# Reshaping a nanobody against adenosylcobinamide kinase

Our target was adenosylcobinamide kinase, a bacterial enzyme of vitamin B12 biosynthesis. The site was a surface built mostly from helices and loops, with hydrophobic and polar side chains side by side.

The target sequence: MIIFVTGGARSGKSDFAQDLAEQKKGKRLFVATAQAFDREMEVRIQKHREKRGDRWDTLEEPIALGNALRSVGDAYETVLIDCFTLWMSNLLMSFPEQSERRGEIIDDFFSSIDDFRGTLIVTSNEVGQGIVPDNKLARIYRDQLGFLNQRMAKRSDQVYVLFSGIPVTIKG

The starting binder, a nanobody of 116 residues: EVQLVESGGGLVQAGGSLRLSCAASGSISLYDTLGWYRQAPGKQRVVVASIYGKNITDYSNSVKGRFTISRDNAKNTVYLQMNSLKPEDTAVYYCWLLGFGGGTYWGQGTQVTVSS

In silico complex, binder last:
Amino acid sequence: MIIFVTGGARSGKSDFAQDLAEQKKGKRLFVATAQAFDREMEVRIQKHREKRGDRWDTLEEPIALGNALRSVGDAYETVLIDCFTLWMSNLLMSFPEQSERRGEIIDDFFSSIDDFRGTLIVTSNEVGQGIVPDNKLARIYRDQLGFLNQRMAKRSDQVYVLFSGIPVTIKG
Amino acid sequence: EVQLVESGGGLVQAGGSLRLSCAASGSISLYDTLGWYRQAPGKQRVVVASIYGKNITDYSNSVKGRFTISRDNAKNTVYLQMNSLKPEDTAVYYCWLLGFGGGTYWGQGTQVTVSS
Repeated sequence: MIIFVTGGARSGKSDFAQDLAEQKKGKRLFVATAQAFDREMEVRIQKHREKRGDRWDTLEEPIALGNALRSVGDAYETVLIDCFTLWMSNLLMSFPEQSERRGEIIDDFFSSIDDFRGTLIVTSNEVGQGIVPDNKLARIYRDQLGFLNQRMAKRSDQVYVLFSGIPVTIKG
Repeated sequence: EVQLVESGGGLVQAGGSLRLSCAASGSISLYDTLGWYRQAPGKQRVVVASIYGKNITDYSNSVKGRFTISRDNAKNTVYLQMNSLKPEDTAVYYCWLLGFGGGTYWGQGTQVTVSS
């Protein structure tokens, strides 16, 4: 089962995705893509980990999500990846001029989904209905995340969009 | 909810230098995109320079090689070093932030005037 959860900033998508995962029996893995580049981010990451409690294990993987999902094997019935938004940011920061290398990492992740037998839940931001000033770096990020989101939605059995904490089913 | 405050503008003769600073009211992250835009009298606001992550930068052709954008996340500050200034660089300069969550924020602007 593949579930994709999108929405804008502060839409409630992370809480909704965690609620979906907590309705499933068995062990849960939270795959965090955020990197702790500064003390404030470290505190945020730790606070979220504490809130999840002992019914979740946590794996920090900012880049190699395909390797992360394969390493799970059958140890977890549910895996939540939070989020593609930061994953795309991490890819662009690590490989800014290497679009083929970013594509290989993304392709590897989608290949890993084919062998995963549990429930996979992925969160991402919905791309761009707001006015974004003409800025090359912002456009590259928005376009790349948009393509990633389209690919994930196509591969998913269920797709939800969150508006102000209210989920709307788009697919499945 | 992020406030941006520019400083460092002023009057300078052609060929001179200025350093603009932009202080953010909260923490800025390597996941944020930061930039400088400018608006000359009667013209549209256009991008001057932007920075993403630690060192991924982009510059307009008119300033490439003369201006340098940088950031200091410990000070929640982004900078624009402006060298070899020309009269056509005269504008109001705006700090800009695109948060990784999609929020867009603008500073109030600081005037730069380059006299011939």

Numbering ran sequentially along each chain, with no antibody scheme. Every structure and outcome here was computed, so experiments might tell another story.

At the start, the binder's CDR1 loop lay against target F37 and the helix carrying L86 to M93. CDR2 reached from that helix to target K136 and L137, while CDR3 met target L86, P133, N135 and A138. Each step made one mutation in the best design so far, which we called the current lead.

## Step 1: G53M

Next to the current lead, the G53M variant was predicted to bind far worse. Binder G53, in CDR2, only grazed target M93, and with methionine there, the complex could not be placed reliably. Perhaps a long side chain found no room, or the loop needed glycine's flexibility. We kept G53.

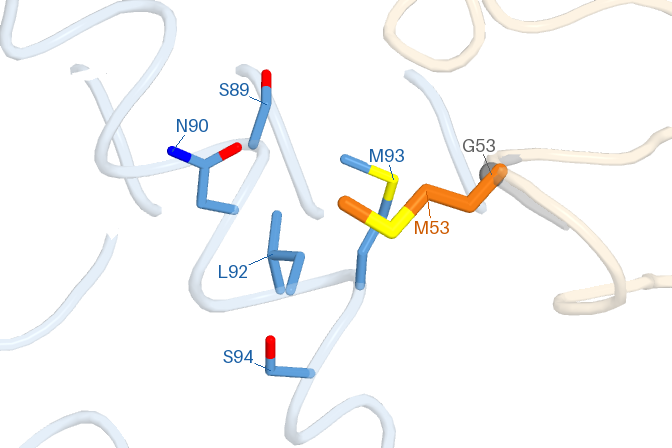
G53M laid onto the earlier pose near target S89, N90, L92, M93 and S94, with the old side chain gray, the new one orange and target residues blue. Throughout, dashed lines are the polar contacts of just the one model drawn; some don't hold up in repeat predictions, and the text doesn't count them.

## Step 2: Y52F

The predicted consequence of Y52F was strengthened binding. In CDR2, binder Y52 had hydrogen-bonded to target S89 and rested against S89 and M93. Phenylalanine gave up the bond, kept both packing partners and added target L92. Elsewhere, binder S50 picked up target L137 as binder I56 let it go, and binder F100 reached target M41.

A plain aromatic ring apparently suited this greasy stretch of helix, since a hydrogen bond does not always repay the cost of pulling a hydroxyl out of water. Y52F went into the current lead.

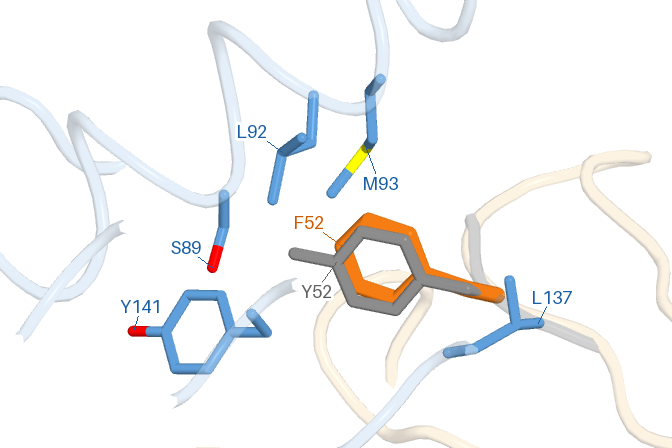
Y52F with target S89, L92, M93, L137 and Y141.

## Step 3: D58I

Here is what D58I did to this binder: it sharply lowered the modelled affinity. Binder D58, in CDR2, had lain against target K136 and L137. The isoleucine variant gave no trustworthy pose, so we had no new contacts to inspect. One possibility was that aspartate's negative charge mattered beside the lysine. D58 stayed.

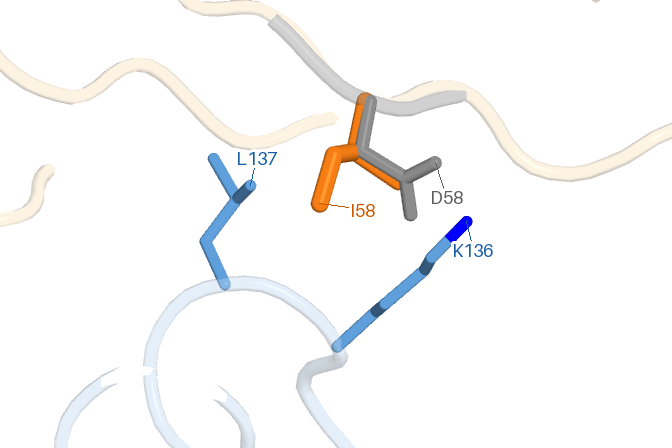
D58I laid onto the earlier pose, beside target K136 and L137.

## Step 4: I56P

With I56P, the binder's computed affinity fell steeply. Binder I56, also in CDR2, had covered target M93 and P96, and the variant had no dependable placement on the target. Proline removes a backbone NH and restricts the chain, so it may have distorted CDR2 as well as taking away a hydrophobic contact. We held on to isoleucine.

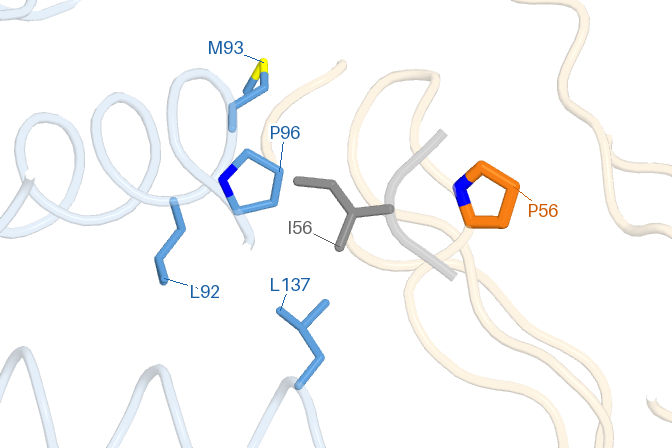
I56P with target L92, M93, P96 and L137.

## Step 5: F100L

The predictions marked F100L as affinity-enhancing. In CDR3, binder F100 had touched target M41, R44 and L86. Leucine kept L86 and exchanged the other two for T85, while binder S50 slipped off target L137.

Reaching more residues was evidently no guarantee of a better result. The smaller, branched side chain probably fitted this part of the helix more comfortably than the flat ring. F100L joined Y52F in the current lead.

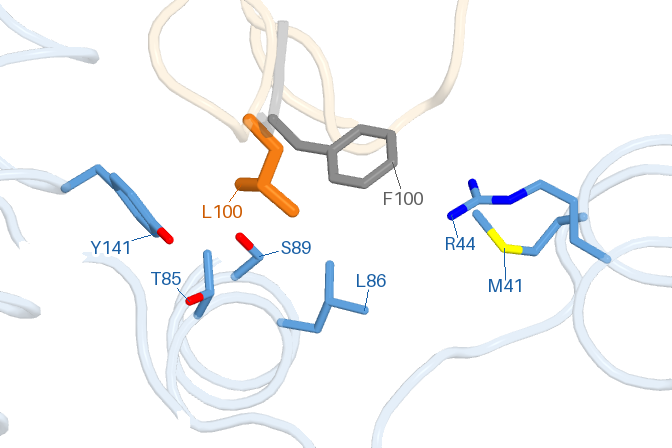
F100L among target M41, R44, T85, L86, S89 and Y141.

## Step 6: Y31R

Against the current lead, the predicted binding outcome for Y31R was a loss. Binder Y31, in CDR1, had nestled among target F37, M41, L86, S89, N90 and M93, hydrogen-bonding to N90 and the Q35 backbone. Arginine still leaned on target F37, L86 and M93, and bonded to S89, N90 and the L86 backbone. But the links to target Q35 and M41 disappeared, and binder F52 lost target S89.

Why did the new hydrogen bonds not compensate? Most likely, a flexible, charged side chain was costly in a largely hydrophobic spot that a ring had filled well. Y31 remained.

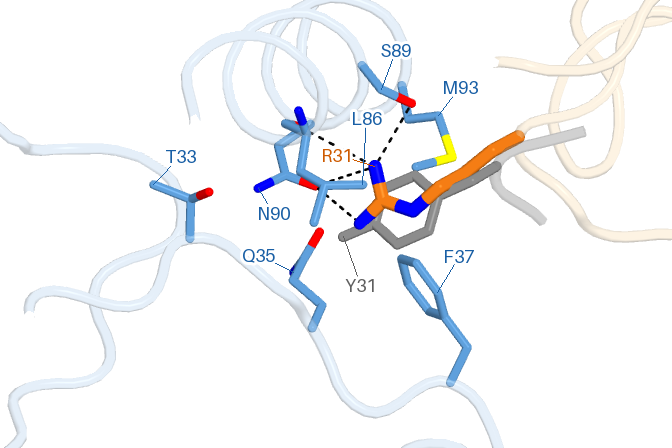
Y31R with target T33, Q35, F37, L86, S89, N90 and M93.

## Step 7: T33I

The T33I variant was predicted to bind better than the current lead. Binder T33, in CDR1, had merely brushed target N135 and L137, whereas isoleucine settled against L137 and A138. Binder S50 regained target L137 and binder L98 met target A138, although binder Y37, in the framework, lost its hydrogen bond to the target's D134 backbone.

Our reading was that a larger, nonpolar side chain filled an underused space beside a hydrophobic patch. We carried T33I forward with Y52F and F100L.

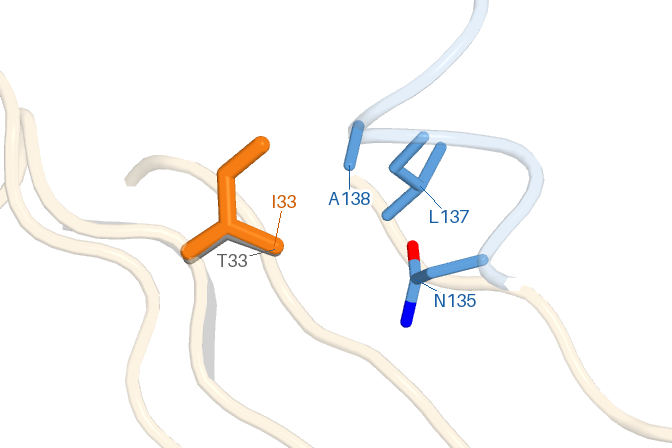
T33I beside target N135, L137 and A138.

## Step 8: S50I

The computed consequence of S50I was greatly weakened binding. In the current lead, binder S50 of CDR2 hydrogen-bonded to target N135 and touched L137. Isoleucine contacted both but could not make the bond. Binder I33 also came away from target L137 and A138, and binder L98 from A138.

New contacts by binder Y37, V47 and I56 did not rescue the design. The missing hydroxyl, the added bulk or both could have been responsible. We kept serine.

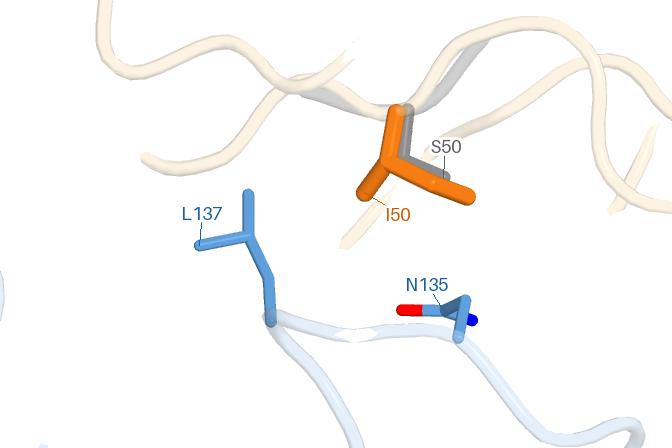
S50I with target N135 and L137.

## Step 9: D58T

What D58T did was lower the predicted affinity by a wide margin. Threonine at this CDR2 position held on to target L137 but lost aspartate's contact with K136, while binder Y37 gained target P133. Being small and polar thus seemed insufficient, which fitted a role for the charge. The current lead was unchanged.

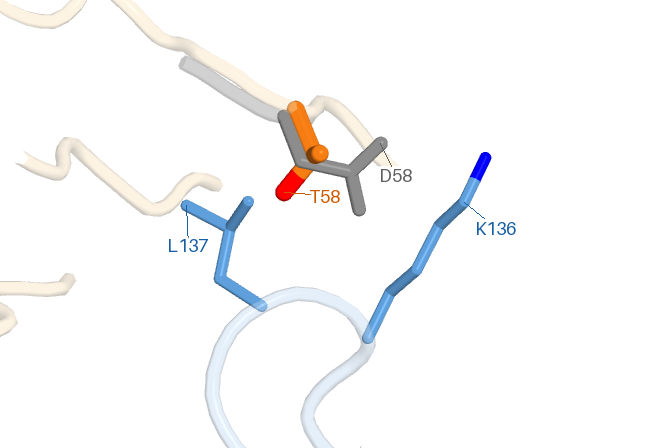
D58T next to target K136 and L137.

## Step 10: D58L

With D58L, the expected affinity dropped heavily. Yet leucine touched target K136 and L137 just as aspartate had, and binder Y37 recovered its bond to the target's D134 backbone. The contacts alone did not explain the result.

Isoleucine, threonine and leucine had all removed a negative charge near target K136. That pointed to electrostatic attraction, though only by inference, since no salt bridge was identified. D58 stayed again.

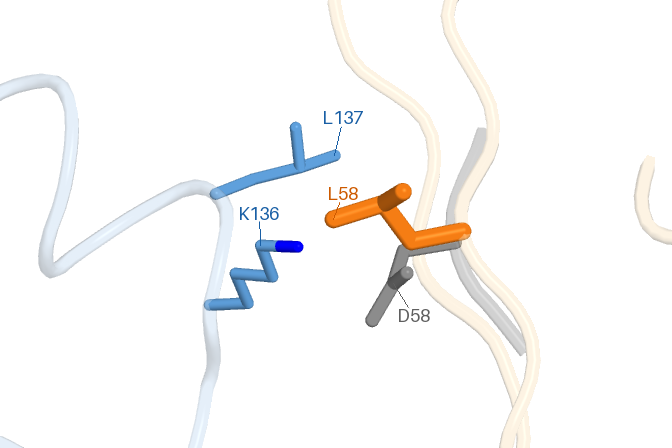
D58L next to target K136 and L137.

## Step 11: L98N

L98N came out of the predictions as roughly affinity-preserving. Binder L98, in CDR3, had rested on target A138, which asparagine scarcely reached. That contact apparently contributed little, since a polar replacement could loosen it with no clear penalty. Without a gain, the current lead retained L98.

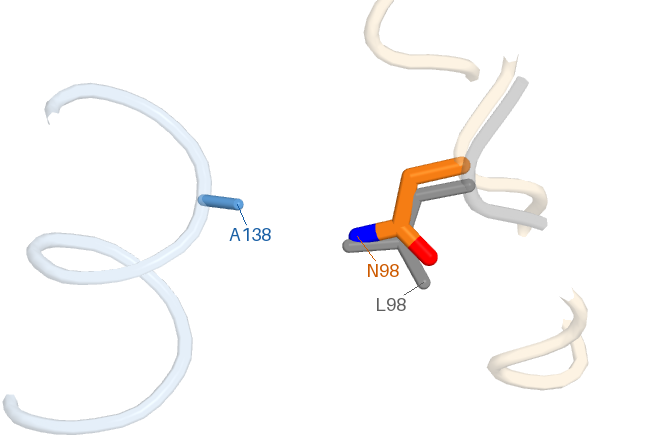
L98N beside target A138.

## Step 12: G101S

Compared with the current lead, the modelled binding outcome for G101S was about a wash. Binder G101, in CDR3, sat at the fringe of the interface, just within reach of target A9 and N125. Serine only skimmed A9, and its hydroxyl seemed to find no partner. We stayed with glycine.

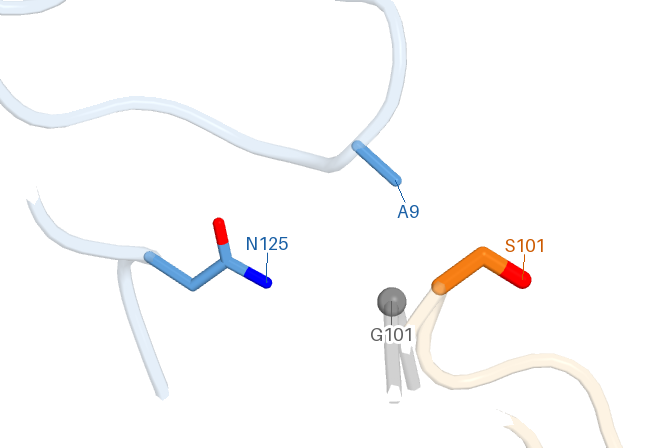
G101S near target A9 and N125.

## Step 13: G101D

Next to the current lead, the G101D variant was predicted to bind about equally well. Aspartate made glancing contact with target A9 and R10, in place of glycine's A9 and N125. Binder Y37 gained the bond to the target's D134 backbone, and binder L98 lost target A138. Presumably the new charge approached the arginine too loosely to help, and the mutation was not kept.

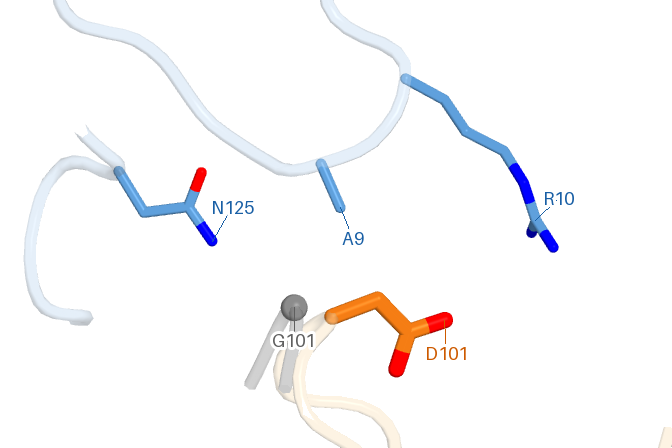
G101D near target A9, R10 and N125.

## Step 14: L30M

The predicted consequence of L30M was essentially preserved binding. Binder L30, in CDR1, lay against target F37, and methionine did the same. Either hydrophobic side chain seemed able to cover that ring, so L30 remained.

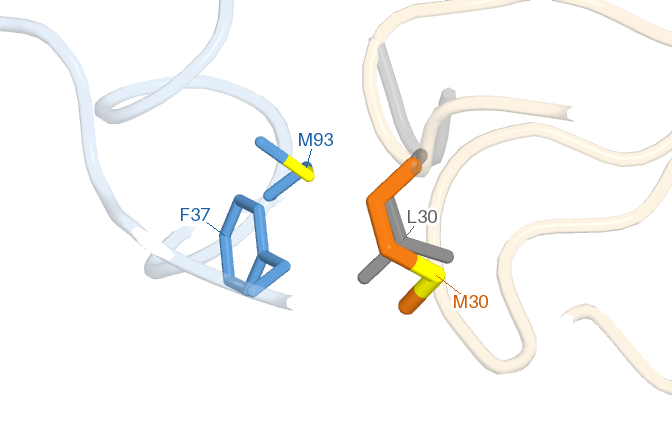
L30M with target F37 and M93.

## Step 15: S50M

Here is what S50M did: it cut the computed affinity severely. Methionine at this CDR2 position touched target N135 and L137 but lacked serine's hydrogen bond to N135. Binder Y37 and W106 gained target P133, and binder V47 gained target N135, while binder L98 lost target A138.

This time binder I33 kept its contacts, so their loss could not explain both mutations at position 50. The shared feature, and the likelier cause, was a bulky nonpolar group replacing a small hydrogen-bonding one. Serine stayed.

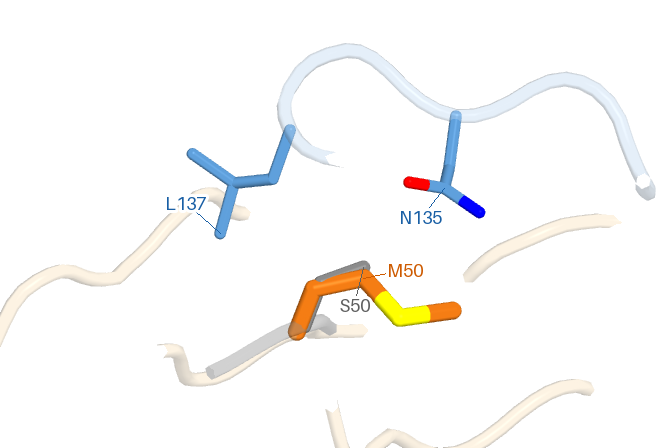
S50M with target N135 and L137.

## The design with T33I, Y52F and F100L

The best design overall was the one from step 7. It was predicted to bind far better than the starting nanobody, and its interface was modelled with confidence.

Its sequence: EVQLVESGGGLVQAGGSLRLSCAASGSISLYDILGWYRQAPGKQRVVVASIFGKNITDYSNSVKGRFTISRDNAKNTVYLQMNSLKPEDTAVYYCWLLGLGGGTYWGQGTQVTVSS

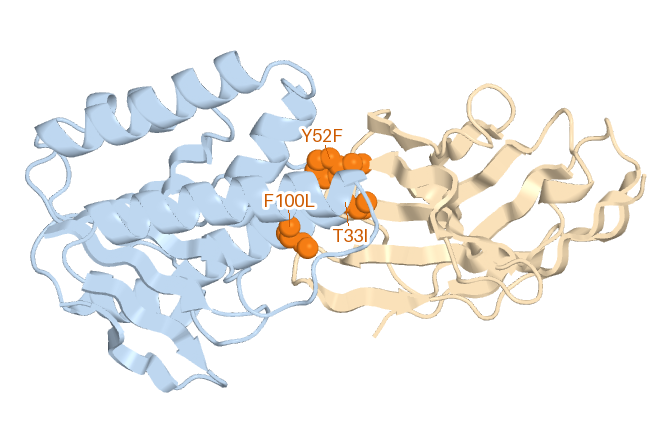
The whole final complex, with the target pale blue, the binder pale orange and the side chains from T33I, Y52F and F100L as orange spheres.

## What this target wanted from a binder

The predictions favored well-fitted hydrophobic side chains at three binder positions: isoleucine at 33 against target L137 and A138, phenylalanine at 52 against target S89, L92 and M93, and leucine at 100 against target T85 and L86.

They also favored keeping binder Y31, with its ring and its hydrogen bonds to target Q35 and N90, along with the small, polar S50 facing target N135 and the acidic D58 beside target K136. Binder G53 and I56 were best left alone, although each was tested with just one drastic replacement. Binder positions 30, 98 and 101 tolerated the mutations tried without clear benefit.

The changes to avoid in the binder were arginine at 31, methionine at 53, proline at 56, nonpolar bulk at 50 and loss of the aspartate at 58. Hydrophobicity paid off only in particular places: binder residues 33, 50 and 58 all bordered target L137, yet isoleucine improved predicted binding only at 33.